Scientist: What surface does this 72-residue minibinder cover on its target, a heat shock protein from Gammaproteobacteria?

Target: MKEKPAVEVRLDKWLWAARFYKTRALAREMIEGGKVHYNGQRSKPSKIVELNATLTLRQGNDERTVIVKAITEQRRPPARQPCCMKRLRKV

Starting binder: MSEEEEYEPGGPLESILVRIFDRIFKIVMRIVLRITGESEESEEGRRIRIIILDINNELFQRVLDILERLLQ

The two are predicted to dock like this:
């Protein structure tokens, strides 16, 4: 699905909505702290998220690669496989 | 909208847990800065902050997931 949304979702809000961080302020701190890369590059919290973008997240001692599968502003309850992203397990 | 905006979705359980983990973060951060002798504004203090926030968030996520599974 190509990008054509009328709603723009910032990276910090998207990470919070996807439940990677407990608050948007925390997401902002992690992006600025270099723990989040957007398509392989450092980004700003204000970056507008695009479908199928690749996010690299360093959480704890793990580095995780996730692909954006939905643009959403709404924080979802926890689920085994959230529909707004796909986590890729990588060595 | 400010960075201290309240947590809204997820119901009262998640809101309570956010408050608890935020309190834990502040206590841990204070202790670690006191032990290391760093300020929050020093470069090392900022690195420490990021590390502690990252751990705090990961524990929050795991605890919340467990609690919500038990209640659903």

Colleague: Its second helix lies across a target helix bearing L26, E29 and M30, the loop from R19 to K22, and a stretch around Q59 and G60. Every structure and outcome here is computed rather than measured, with effects inferred by comparing modelled complexes.

Scientist: Does R49L, in the binder's second helix, impair binding?

Colleague: Yes, predicted binding is impaired. R49 forms a salt bridge with target E29, which leucine cannot do, and the candidate has no reliable placement. We keep the parent sequence.

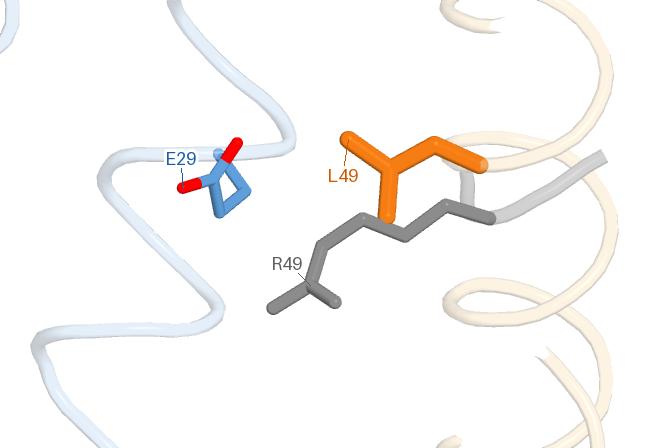
R49L beside target E29, with the old side chain gray, the new one orange and target residues blue. Only one of the repeated predictions is pictured each time, with dashes for its possible hydrogen bonds; the text counts only contacts that most of the models share.

Scientist: Do Y7D, P9D and D54N together compromise binding relative to the parent sequence?

Colleague: No, the candidate is predicted to match it, and is not adopted. The two loop changes give up packing against target W16 and R75. N54 still rests on target M30 and Q59 and hydrogen-bonds to the G60 backbone, adding a bond to that of R58. The loop contacts may be dispensable, or the effects may cancel.

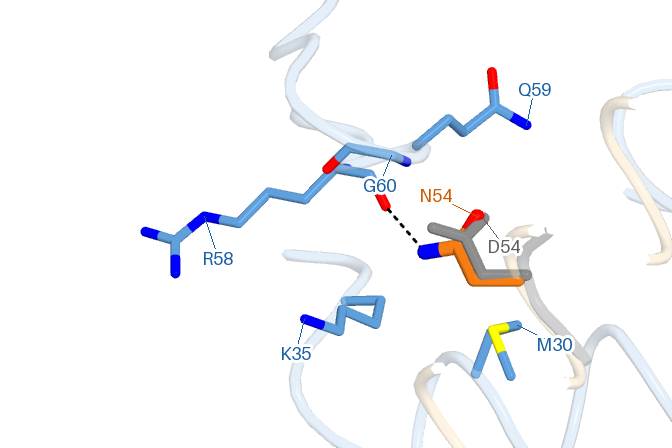
D54N with target M30, K35, R58, Q59 and G60.

Scientist: Would swapping in Q61F improve our hit?

Colleague: Yes, a predicted improvement, and it becomes the parent sequence. Q61 hydrogen-bonds to the backbone of target R19 and F20, whereas phenylalanine lies against the whole run from R19 to K22. Covering that loop with a broad nonpolar ring seems to outweigh the lost bonds.

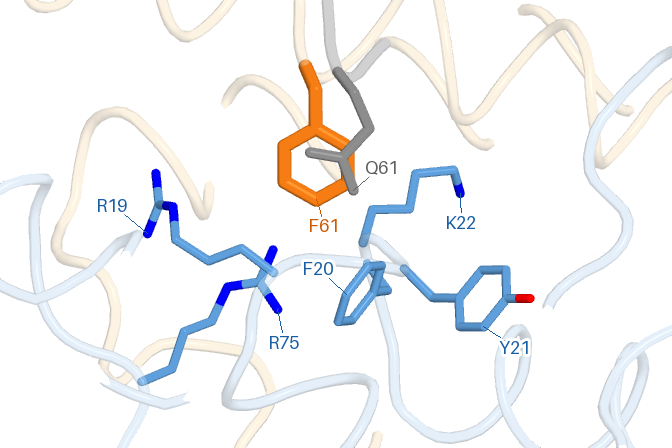
Q61F with target R19 to K22 and R75.

Scientist: Would E4Y, E5Y and F60Q likely compromise the binder's hold?

Colleague: Yes, the modelled hold is far weaker, with no trustworthy pose. The loop glutamates have no stable target contact, while F60 leans on target K22. Losing that ring is a plausible cause, but so is removing two negative charges near a basic target.

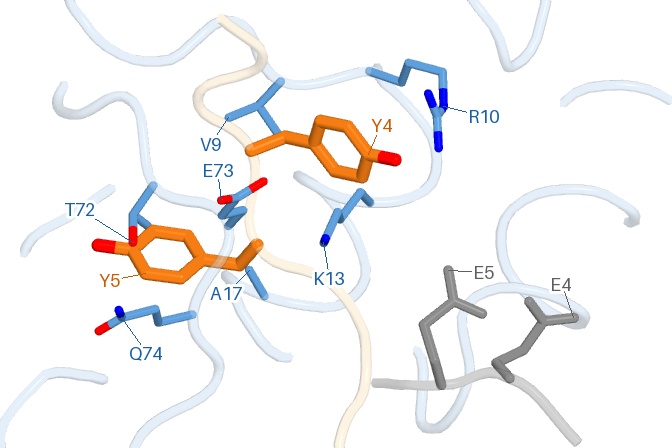
E4Y and E5Y, overlaid on the parent pose, near target R10, K13, A17 and Q74.

Scientist: Is E41D affinity-enhancing, affinity-reducing or neutral?

Colleague: Neutral in the prediction, so it is left out. Neither acid at this loop position engages the target, and binder I50 slips off target M30 at no evident cost.

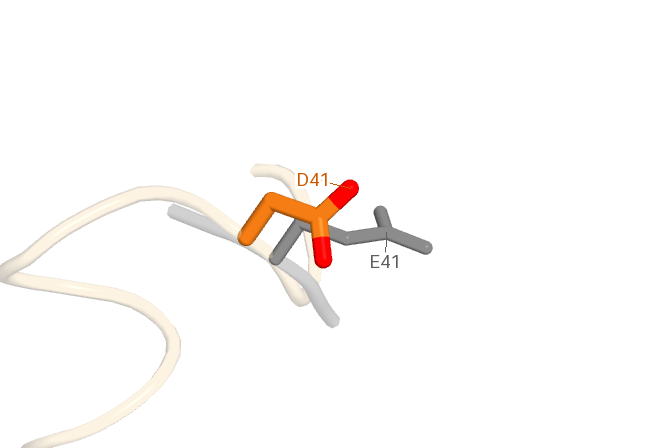
E41D, with no target residue close enough to show.

Scientist: Do F21H, N57S and E68G impair binding?

Colleague: Yes, severely, by prediction, and no dependable pose emerges. Binder N57 hydrogen-bonds to the backbone of target F20 and K22 and nestles against Y21 and L26; serine is probably too short for that. But glycine also removes E68's contact with target P78, and histidine might unsettle the binder's first helix, so the blame is unresolved.

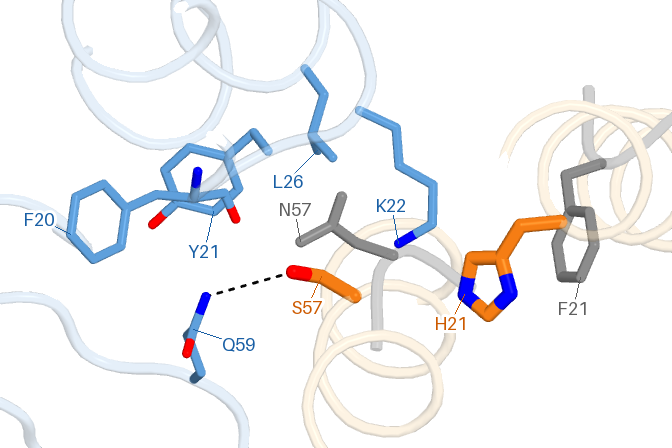
N57S and F21H with target F20, Y21, K22, L26 and Q59.

Scientist: Do M1Q, E5D and K26R compromise binding relative to the parent sequence?

Colleague: No, they are a predicted improvement, and all three carry forward. These positions, in the opening loop and first helix, make no lasting target contact before or after, so contacts don't explain the gain.

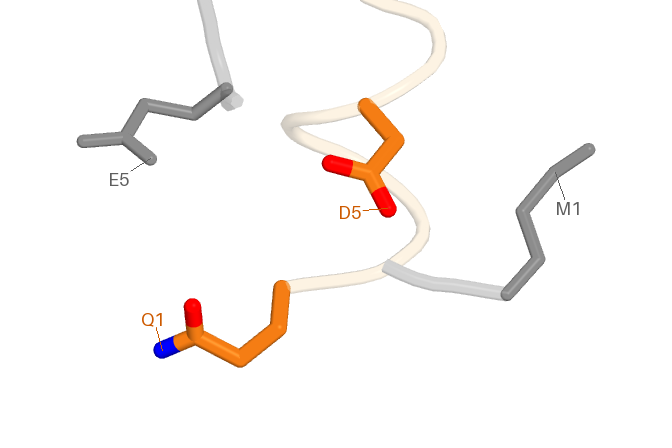
M1Q and E5D, with the old binder overlaid on the new pose and no target residue nearby.

Scientist: Would a candidate with F21N, R49M and E68I improve our hit?

Colleague: No, it is a large predicted setback. Binder N21 gains a hydrogen bond to target K22, and I68 keeps the contact with P78. M49, however, only grazes target E29, which pairs with binder R46 instead. Together with R49L, this suggests that a nonpolar side chain is a poor substitute for arginine here.

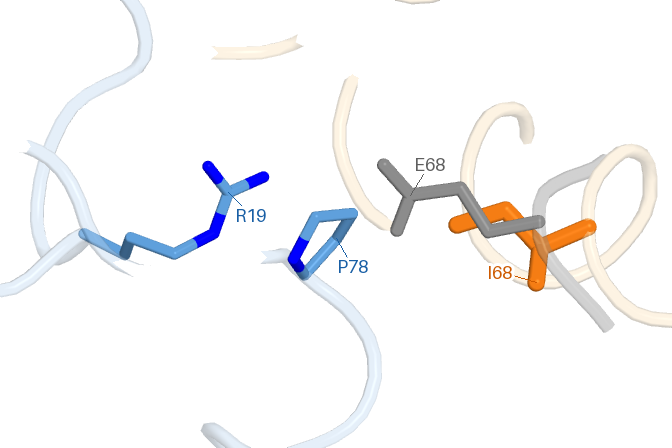
E68I with target R19 and P78.

Scientist: Would L53A likely loosen the hold?

Colleague: Unlikely; the modelled hold stays about the same, and the parent sequence stands. Leucine presses on target L26 and E29, while alanine merely brushes L26 and M30. Despite its central location, this side chain's bulk appears to matter little.

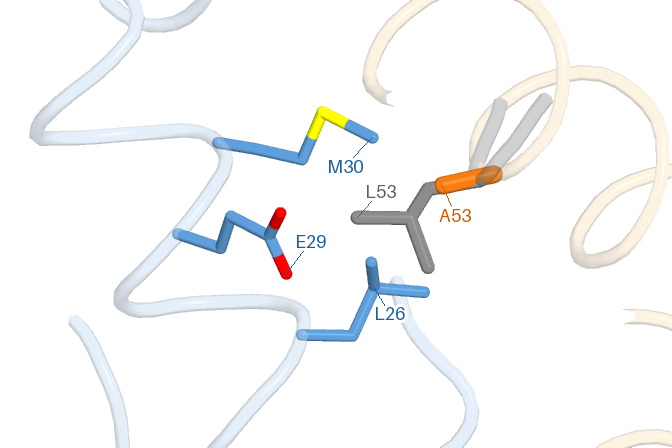
L53A with target L26, E29 and M30.

Scientist: How would you classify F21D, N56L and F61L together?

Colleague: Affinity-reducing, as modelled. Binder D21 forms a salt bridge with target K22, which position 56 skims either way. But L61 reaches only target F20, and the pose shifts, bringing binder E58 near the like-charged target D62. Reduced coverage of the loop may contribute.

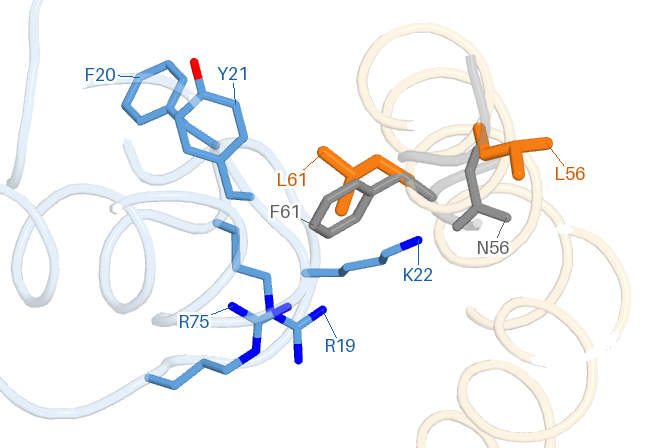
F61L and N56L with target R19 to K22 and R75.

Scientist: Do R49T, N56E and N57K impair binding?

Colleague: Yes, predicted binding is far worse, and the binder finds no credible position. Threonine cannot make the salt bridge to target E29, and lysine replaces the amide that grips the target backbone, while position 56 has little contact to lose. Either of the first two losses could account for it.

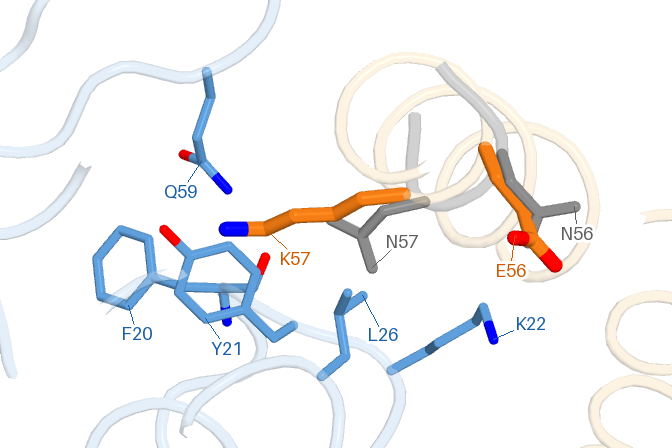
N57K and N56E, overlaid on the parent pose, with target F20, Y21, K22, L26 and Q59.

Scientist: Do D54N, F61V and L64I compromise binding relative to the parent sequence?

Colleague: Yes, the prediction is worse. N54 bonds to the backbone of target R58 in place of G60, and I64 picks up target P78. V61 scarcely reaches target R19 and F20, and binder E58 again approaches target D62. Since D54N appears in an earlier neutral candidate, the lost ring is the likelier culprit.

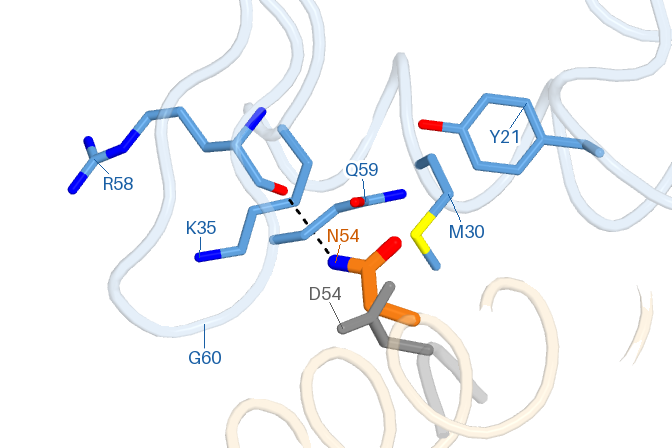
D54N with target Y21, M30, K35, R58, Q59 and G60.

Scientist: Would swapping in F21M, D54I and F61Y improve our hit?

Colleague: No, a major predicted setback, with no reliable pose. Isoleucine's side chain cannot hydrogen-bond to the target backbone, tyrosine adds a hydroxyl to the ring covering the target loop, and methionine alters the binder's first helix. Their effects can't be separated.

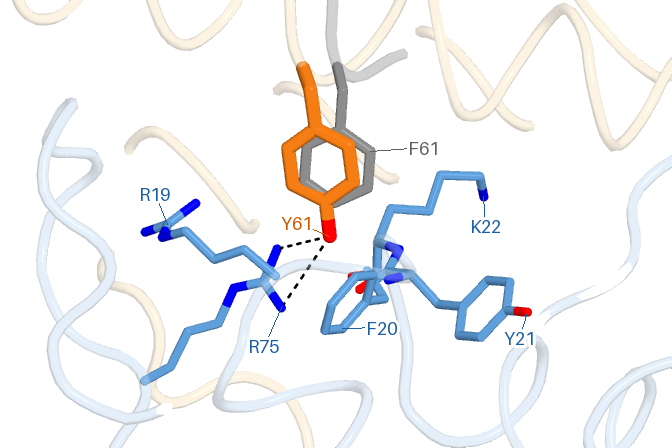
F61Y with target R19 to K22 and R75.

Scientist: Would I51A, E58Q and E68M likely compromise the hold?

Colleague: Unlikely; the modelled hold tightens, and this becomes the parent sequence. Position 51 stays clear of the target, Q58 lightly touches target Q59 and G60, and M68 has less contact with P78 than glutamate does. Binder L53 regains target M30. Removing the charge at 58 might ease repulsion from target D62, but no change is tested alone.

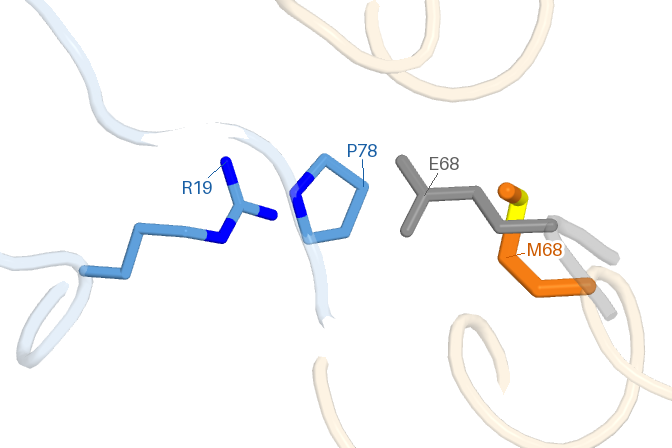
E68M with target R19 and P78.

Scientist: Is F60W affinity-enhancing, affinity-reducing or neutral?

Colleague: Strongly affinity-reducing in the prediction. Tryptophan still lies against target K22, and binder L64 and M68 settle onto P78, but binder E14 loses its salt bridge with target R75. The larger ring may nudge the binder out of its best fit.

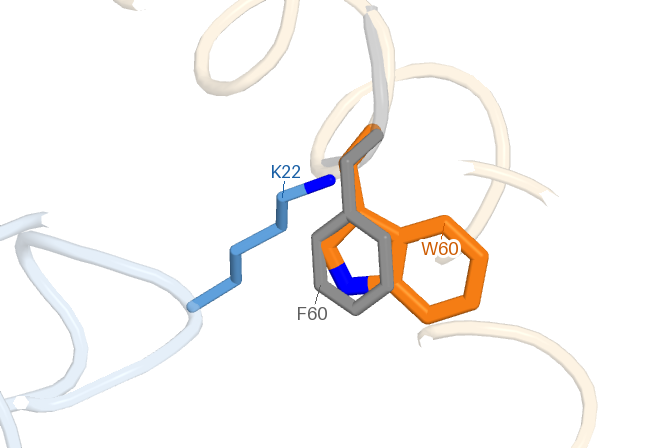
F60W with target K22.

Scientist: Do E6D, I16M and E41D impair binding?

Colleague: No, predicted binding is left intact, and the parent sequence stays. These conservative changes, in two loops and the first helix, have no persistent target contact in either form.

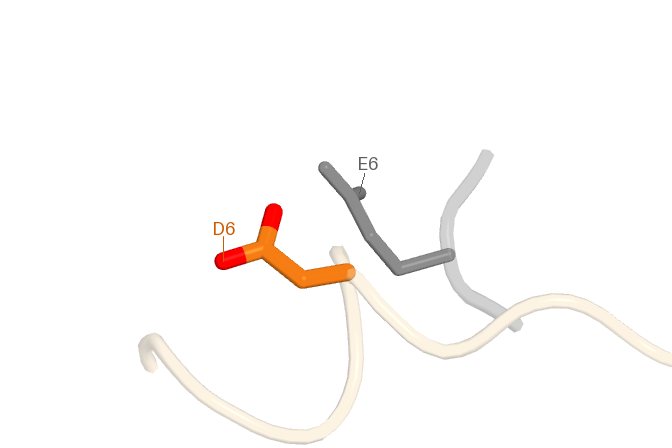
E6D, with no target residue close enough to show.

Scientist: Which design is best overall?

Colleague: The one carrying M1Q, E5D, K26R, I51A, E58Q, Q61F and E68M. It has a confidently modelled interface and is predicted to bind far better than the starting design.

Final binder: QSEEDEYEPGGPLESILVRIFDRIFRIVMRIVLRITGESEESEEGRRIRIAILDINNQLFFRVLDILMRLLQ

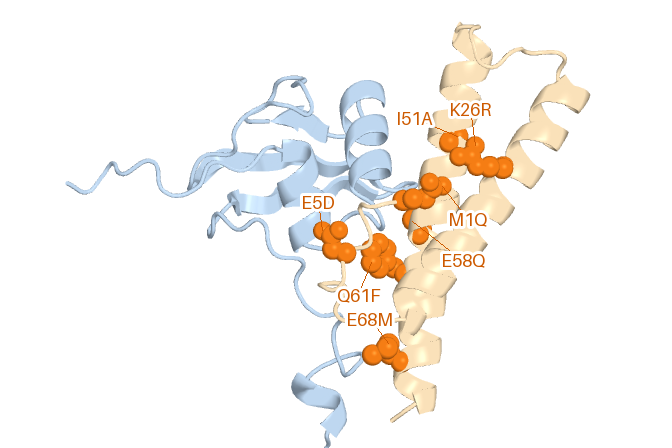
The final complex, with the target pale blue, the binder pale orange and side chains that differ from the start as orange spheres.

Scientist: So what does this target want from a binder?

Colleague: The predictions favor phenylalanine at binder positions 60 and 61, against the target's R19 to K22 loop, and arginine at 49 to pair with target E29. Single changes support all three. Less directly, they favor asparagine at 57 and aspartate or asparagine at 54 for bonding to the target backbone, and glutamate at 14 facing target R19 and R75. Binder I50 covers the target helix throughout most of these comparisons but is never varied, while 53 tolerates alanine.

They disfavor a nonpolar residue at 49 and tryptophan at 60. Smaller aliphatic side chains at 61 and replacements for binder F21 also look risky, though those appear only in combination with other changes.